Engineer: A phenylalanine on a short helix marks this site on the target, dUTP diphosphatase from Bacilli. The binder is a minibinder of 92 residues.

Target sequence: MNVKIKKLHPEASIPVYAKPGDSGFDLVALNDVIIAPGETKKIQTGLAFEIPDGFEMQIRPRSGLTFNTKLRVQLGTIDAGYRGEVGVIVDHLFDGGSLETLFGKNDEVLIHKGMKIAQGVIAPVVRVSFEEVTELSDSERGDGGFGHTGV

Starting binder: SNELLSAIEAELERIAQDLVRAYGEYRAGRYPSEEAYKRRLEEILRRAEELLRVLEASGSDSKRAKRLRRLIKNAIKNTKKFIRQAEEAMRQ

A model of the two together, with the target as the first chain:
Amino acid sequence: MNVKIKKLHPEASIPVYAKPGDSGFDLVALNDVIIAPGETKKIQTGLAFEIPDGFEMQIRPRSGLTFNTKLRVQLGTIDAGYRGEVGVIVDHLFDGGSLETLFGKNDEVLIHKGMKIAQGVIAPVVRVSFEEVTELSDSERGDGGFGHTGV
Amino acid sequence: SNELLSAIEAELERIAQDLVRAYGEYRAGRYPSEEAYKRRLEEILRRAEELLRVLEASGSDSKRAKRLRRLIKNAIKNTKKFIRQAEEAMRQ
């Protein structure tokens, strides 16, 4: 599948899949951004995508950044037909710890230009119609969900 | 004195817990308005500013006092940043 991509800024980077079999391509920061504990920032990518009908672009965290930092990428959904700049919303957690963890000088994080901050995933979207019912059919899993109330 | 610095540190611990709670409650949508969140942050800010004044008035120059001064100043800075975020949210 081919997805048309536009640089909105000359310094934007066209994403690549880093390894064979990767489900996501890297999104990089367009500019330097400092994020202090408890801040939320929208990080520019400088990119706009032509996502085809029947698909979405998911913005997902990178496990290395999530594991090694207090930065948390918010999950994002970019609908088909959106032609604006894609941004990555990042939180810096402020959720507890020692006084040094919460108020230490070294808790600010610099996201530097070109840093890989998130991944993008192109995924098919299934749309459904809902039928309201009073009963659902039996299933093996549903029936098997009747555990002992072995109180 | 060490008793005073211990009291200052204990109050700073309470300020930190209150700030973390206020931020967490805000993120969970438990405040009725941005203004209510901002008012809570301003209460916390006043406590931190008073705590700094108490430490400065002590005249202590020990390594412990210098550590606490740095931490209190950063607590003030961080609380002011949260207040600015709340103010920006009110304008949107």

How do the two meet?

Analyst: The structures and the changes in binding all come from computation, with nothing measured. That phenylalanine is the target's F103, which forms a hydrophobic patch with L99, L102 and the loop residue F94. The binder covers it with helices 1 and 3. Around it lie the target's acidic E39, D91 and E100.

Engineer: Each variant is compared with the incumbent, the best design so far. What does L71W do, on binder helix 3?

Analyst: Computed binding is about level, so the starting design stays. Like leucine, tryptophan lies against the target's L99, E100 and F103, and it adds a hydrogen bond to E100. The salt bridge to E100 passes from the binder's R67 to its R70.

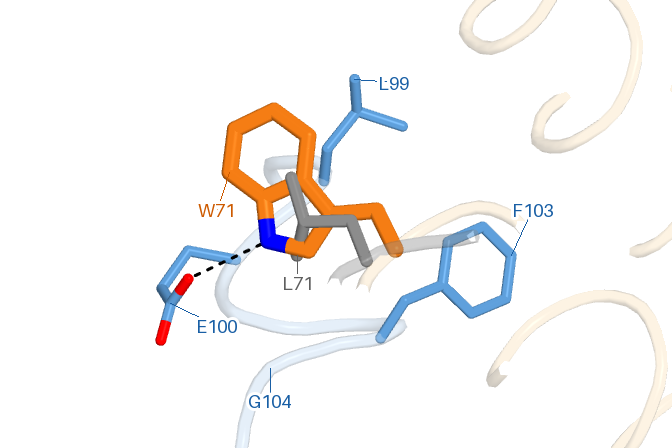
L71W beside target L99, E100, F103 and G104, with the old side chain gray, the new one orange and the target's residues blue. Throughout, dashed lines are the polar contacts of just the one model drawn; the text follows the consensus of the predictions, so the two can differ.

Engineer: And Q85F, farther along that helix?

Analyst: It makes little predicted difference and is not kept. Glutamine only grazes the target's G38, E39 and T40. Phenylalanine rests on G38 and E39, but this polar strand may offer a ring little reward.

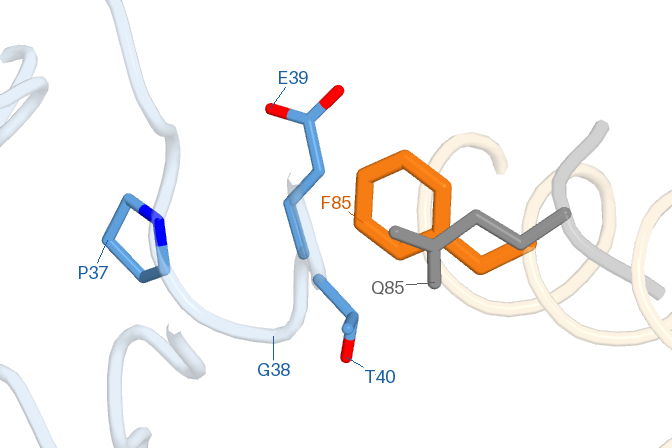
Q85F near target P37, G38, E39 and T40.

Engineer: What about L19V, on helix 1?

Analyst: That swap is predicted to weaken binding. Leucine touches both target rings, F94 and F103, whereas the variant cannot be placed reliably. Valine may be too short to span them, and it is also less suited to a helix.

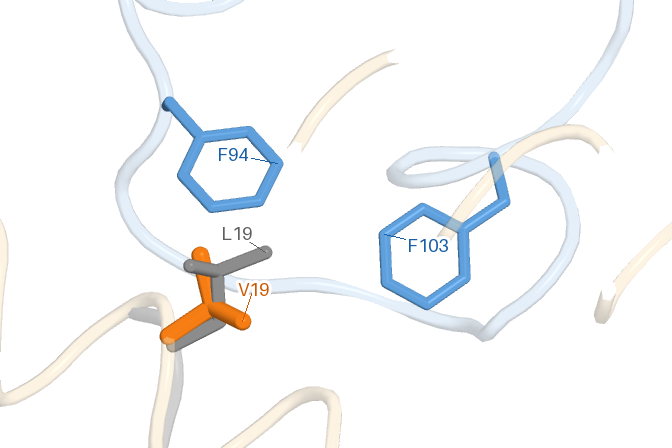
L19V overlaid on the earlier pose, with target F94 and F103.

Engineer: How does L71W+N74G fare?

Analyst: Computed binding goes up, and this becomes the incumbent. W71 makes the same contacts as it does alone. N74 leans on the target's F103 and hydrogen-bonds to its backbone, while glycine hardly reaches it. Since L71W alone is neutral, the gain seems to need G74, by itself or with tryptophan. The contacts do not show why.

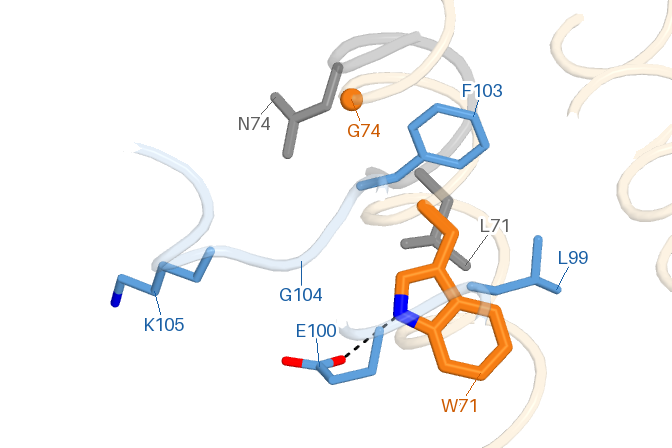
L71W+N74G beside target L99, E100, F103, G104 and K105.

Engineer: With those carried forward, what comes of N78V on helix 3?

Analyst: Predicted binding holds roughly steady, and asparagine stays. Its hydrogen bond to the backbone of the target's L102 gives way to a nonpolar contact between valine and F94, apparently an even trade.

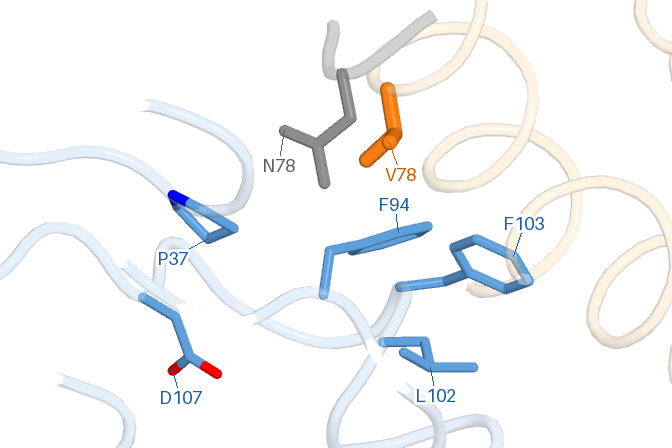
N78V among target P37, F94, L102, F103 and D107.

Engineer: And A16I, back on helix 1?

Analyst: Computed binding falls sharply. Alanine sits directly against the target's F103, and with isoleucine no dependable pose emerges. The likely problem is space, since a branched side chain would crowd a spot filled by a methyl group.

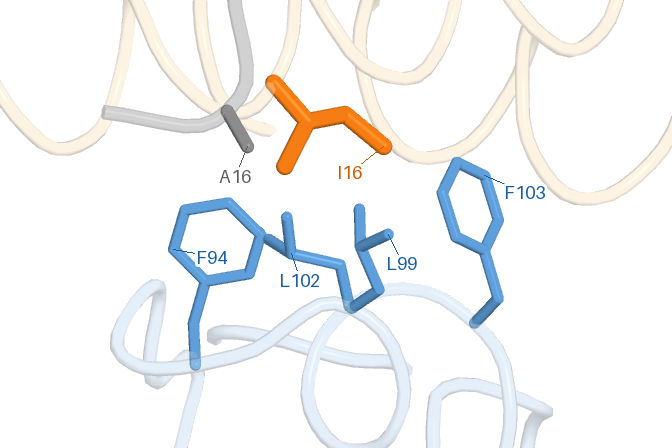
A16I facing target F94, L99, L102 and F103.

Engineer: What happens with V20T+W71K?

Analyst: The pair is predicted to weaken binding greatly, and the binder's position becomes uncertain. V20 nestles among the target's F94, D95, G96 and L102, while W71 covers L99, E100 and F103. A hydroxyl at one spot and a charge at the other could each be costly to bury, but their effects cannot be separated.

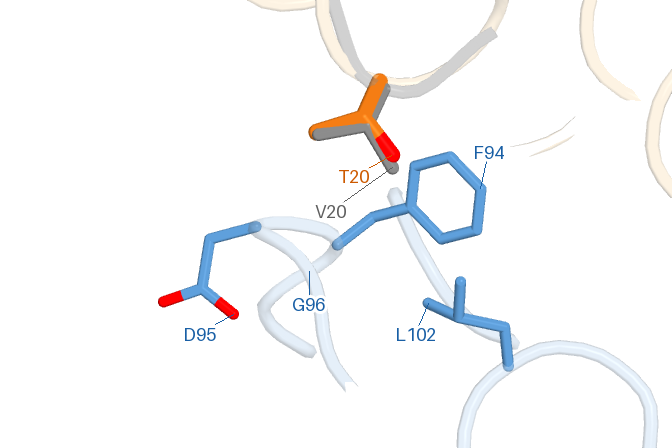
V20T overlaid on the earlier pose, with target F94, D95, G96 and L102.

Engineer: And two methionines on helix 3, G74M+N78M?

Analyst: Computed binding scarcely moves, so the incumbent stands. M74 reaches the target's F103 and N106, and M78 replaces the hydrogen bond to L102 with contacts to P37, F94 and F103. The binder's R27 gains a hydrogen bond to T40, but its R70 loses the salt bridge to E100. Gains and losses may cancel.

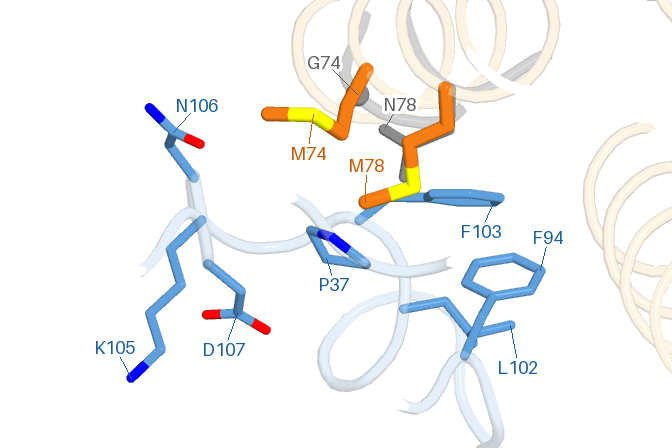
G74M+N78M with target P37, F94, L102, F103, K105, N106 and D107.

Engineer: Where does Y26H+N78K land?

Analyst: It is predicted to strengthen binding, and both swaps join the incumbent. K78 gives up asparagine's bond to L102, hydrogen-bonds to the backbone of the target's P37 and lies along F94. Lysine suits such a border, with a nonpolar stem and a charged tip. The binder's R27 also meets L93, and its R70 bonds to the G104 backbone. Neither residue at position 26 keeps steady contact with the target, but no variant separates the two swaps.

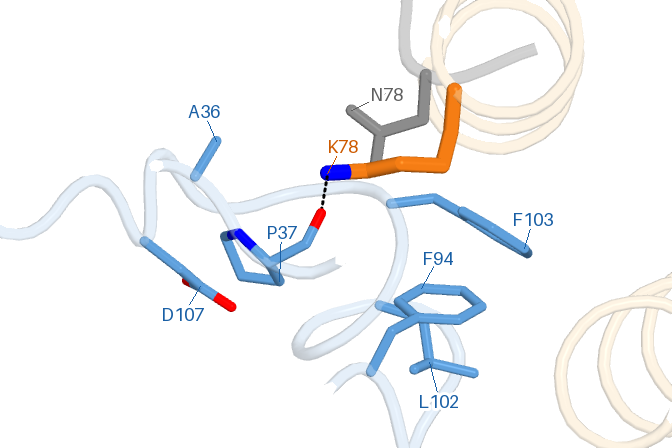
N78K among target A36, P37, F94, L102, F103 and D107.

Engineer: From there, what does R27E+K78S do?

Analyst: Computed binding drops steeply, with no trustworthy placement. R27, on helix 1, forms a salt bridge with the target's D91, so glutamate would set like charges together. Serine is probably too short for lysine's contacts with P37 and F94. Either swap could be responsible.

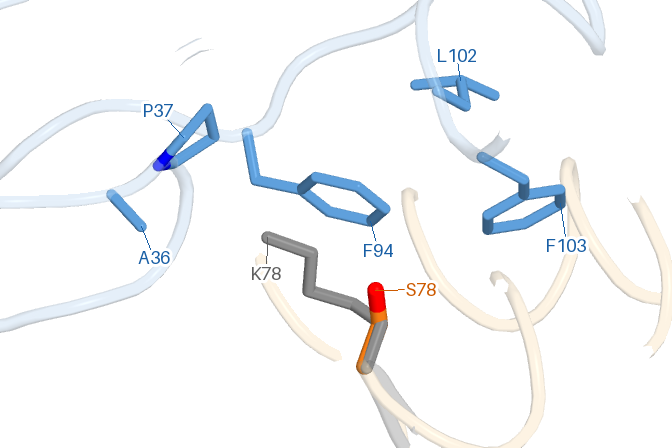
K78S overlaid on the earlier pose, with target A36, P37, F94, L102 and F103.

Engineer: And W71M by itself?

Analyst: It is predicted to weaken binding considerably. Methionine still meets the target's L99 and E100, but loses F103 and the hydrogen bond to E100. The binder's R70 lets go of E100 and G104, R67 takes over the salt bridge, and Q85 loses a bond to the G38 backbone. Leucine and tryptophan both reach F103, which suggests that covering this ring matters.

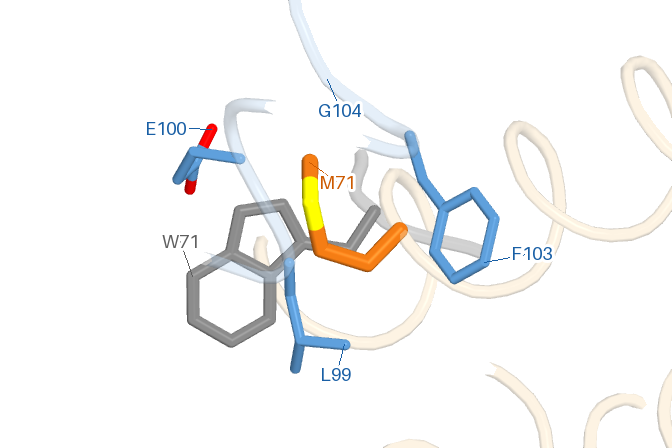
W71M beside target L99, E100, F103 and G104.

Engineer: What about L19Q+R70F, one on each contacting helix?

Analyst: Predicted binding is far weaker, and the pose is unresolved. Glutamine would put a polar amide where leucine meets the target's F94 and F103. Phenylalanine can supply neither R70's salt bridge to E100 nor its hydrogen bond to G104. Both look unfavorable, though their shares are unknown.

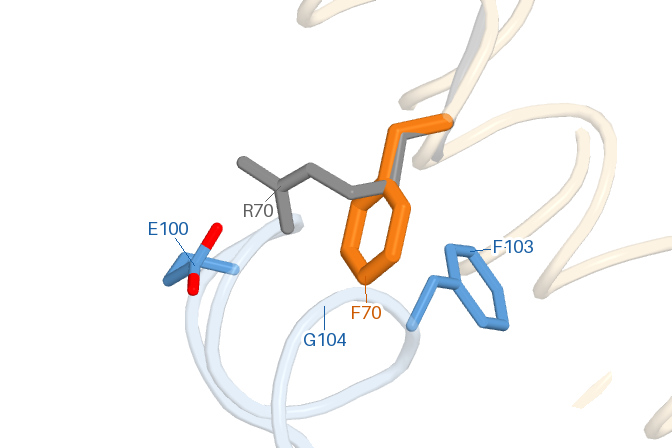
R70F overlaid on the earlier pose, with target E100, F103 and G104.

Engineer: How about E13K+Y23R, both on helix 1?

Analyst: Computed binding goes down a long way. Position 13 touches the target's L99 either way. Y23 lies against G38, L93 and F94 and hydrogen-bonds to the H92 backbone, whereas arginine only brushes G38 and F94. The binder's R27 also loses D91 and L93, and R70 loses G104, though K78 gains a salt bridge with D107. The contacts point toward the missing ring, without clearing E13K.

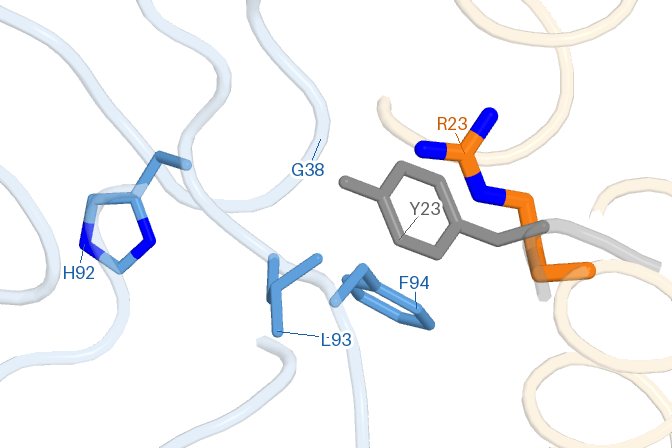
Y23R near target G38, H92, L93 and F94.

Engineer: And L12F+K81R?

Analyst: Together they are predicted to weaken binding. On helix 1, F12 keeps leucine's contact with the target's L99 and adds F103. On helix 3, R81 keeps the salt bridge that lysine makes with E39 in the incumbent. The binder's K78 gains F103 and D107, but R70 and Q85 lose their bonds to the target backbone. Extra bulk may shift the fit, though neither swap can be singled out.

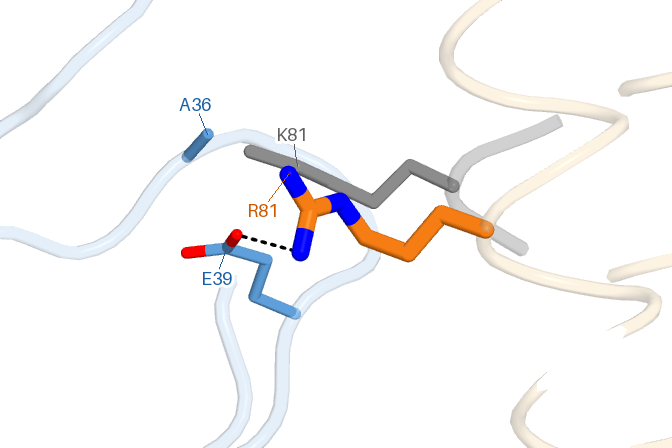
K81R beside target A36 and E39.

Engineer: What follows from A16R+R70L?

Analyst: A large fall in computed binding, with no credible pose. Arginine would bring bulk and charge to alanine's close contact with the target's F103, which fits the crowding suspected with isoleucine. Leucine also removes R70's polar links to E100 and G104, so the cause may be shared.

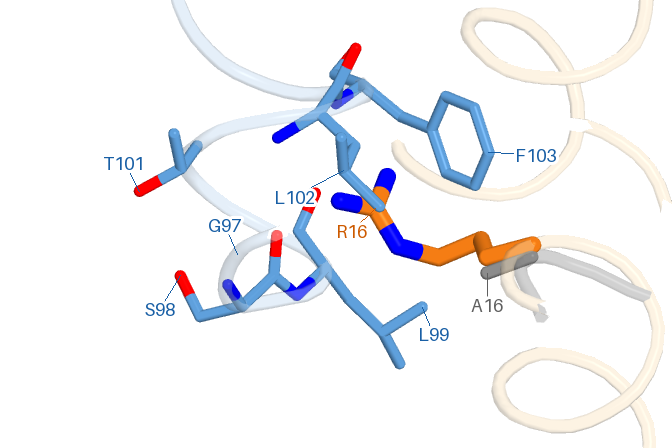
A16R overlaid on the earlier pose, with target G97, S98, L99, T101, L102 and F103.

Engineer: And K81L?

Analyst: This swap is predicted to strengthen binding, giving a new incumbent. Leucine gives up the salt bridge with the target's E39 but still rests against that residue, and the binder's Q85 gains a hydrogen bond to the T40 backbone. An exposed salt bridge is often worth little, and leucine may let the helix settle better against this strand.

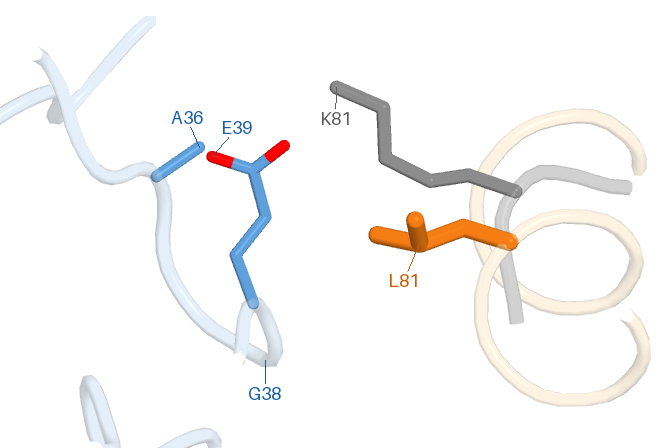
K81L beside target A36, G38 and E39.

Engineer: What does V20A+Q85M do to that design?

Analyst: Computed binding goes down markedly. Alanine keeps the target's F94 and D95 but falls short of G96 and L102. Methionine cannot reproduce glutamine's hydrogen bonds to the G38 and T40 backbone, and the binder's Y23 loses its bond to H92. Poorer filling and lost hydrogen bonds may both contribute.

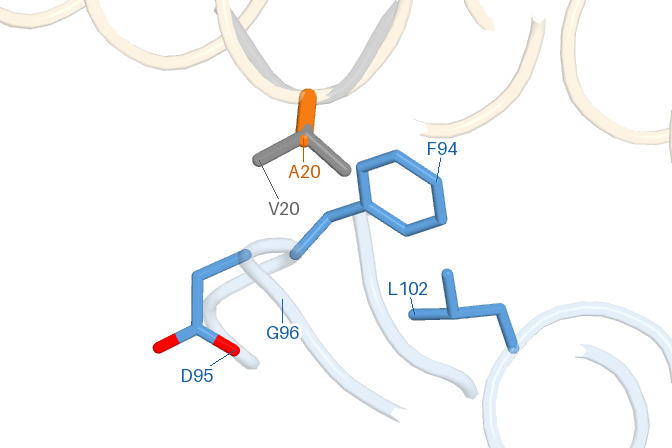
V20A among target F94, D95, G96 and L102.

Engineer: Which design comes out best overall?

Analyst: The one carrying Y26H+L71W+N74G+N78K+K81L. It is predicted to bind far more strongly than the starting design, and its modelled interface is confident.

Final binder: SNELLSAIEAELERIAQDLVRAYGEHRAGRYPSEEAYKRRLEEILRRAEELLRVLEASGSDSKRAKRLRRWIKGAIKKTKLFIRQAEEAMRQ

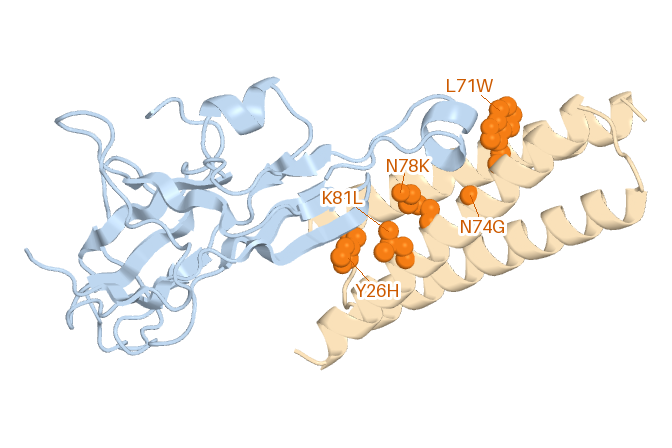
The whole final complex, with the target pale blue, the binder pale orange and the side chains that differ from the start as orange spheres.

Engineer: So what does this target want from a binder?

Analyst: The predictions favor a closely fitted nonpolar center over the target's F94, L99, L102 and F103. On the binder, that means a small residue at 16, leucine's reach at 19 and a side chain at 71 that covers F103, with tryptophan doing well alongside G74. Valine at 20 and tyrosine at 23 also look worth keeping, though that evidence comes from paired swaps.

At the rim, they favor leucine at 81 against the target's E39. The best design also has binder R27 and R70 opposite target D91 and E100, and binder K78 and Q85 bonding to exposed target backbone, though none of these is shown to help in isolation. The predictions argue against crowding position 16, shortening or polarizing the central side chains, and assuming that an extra contact or salt bridge must help.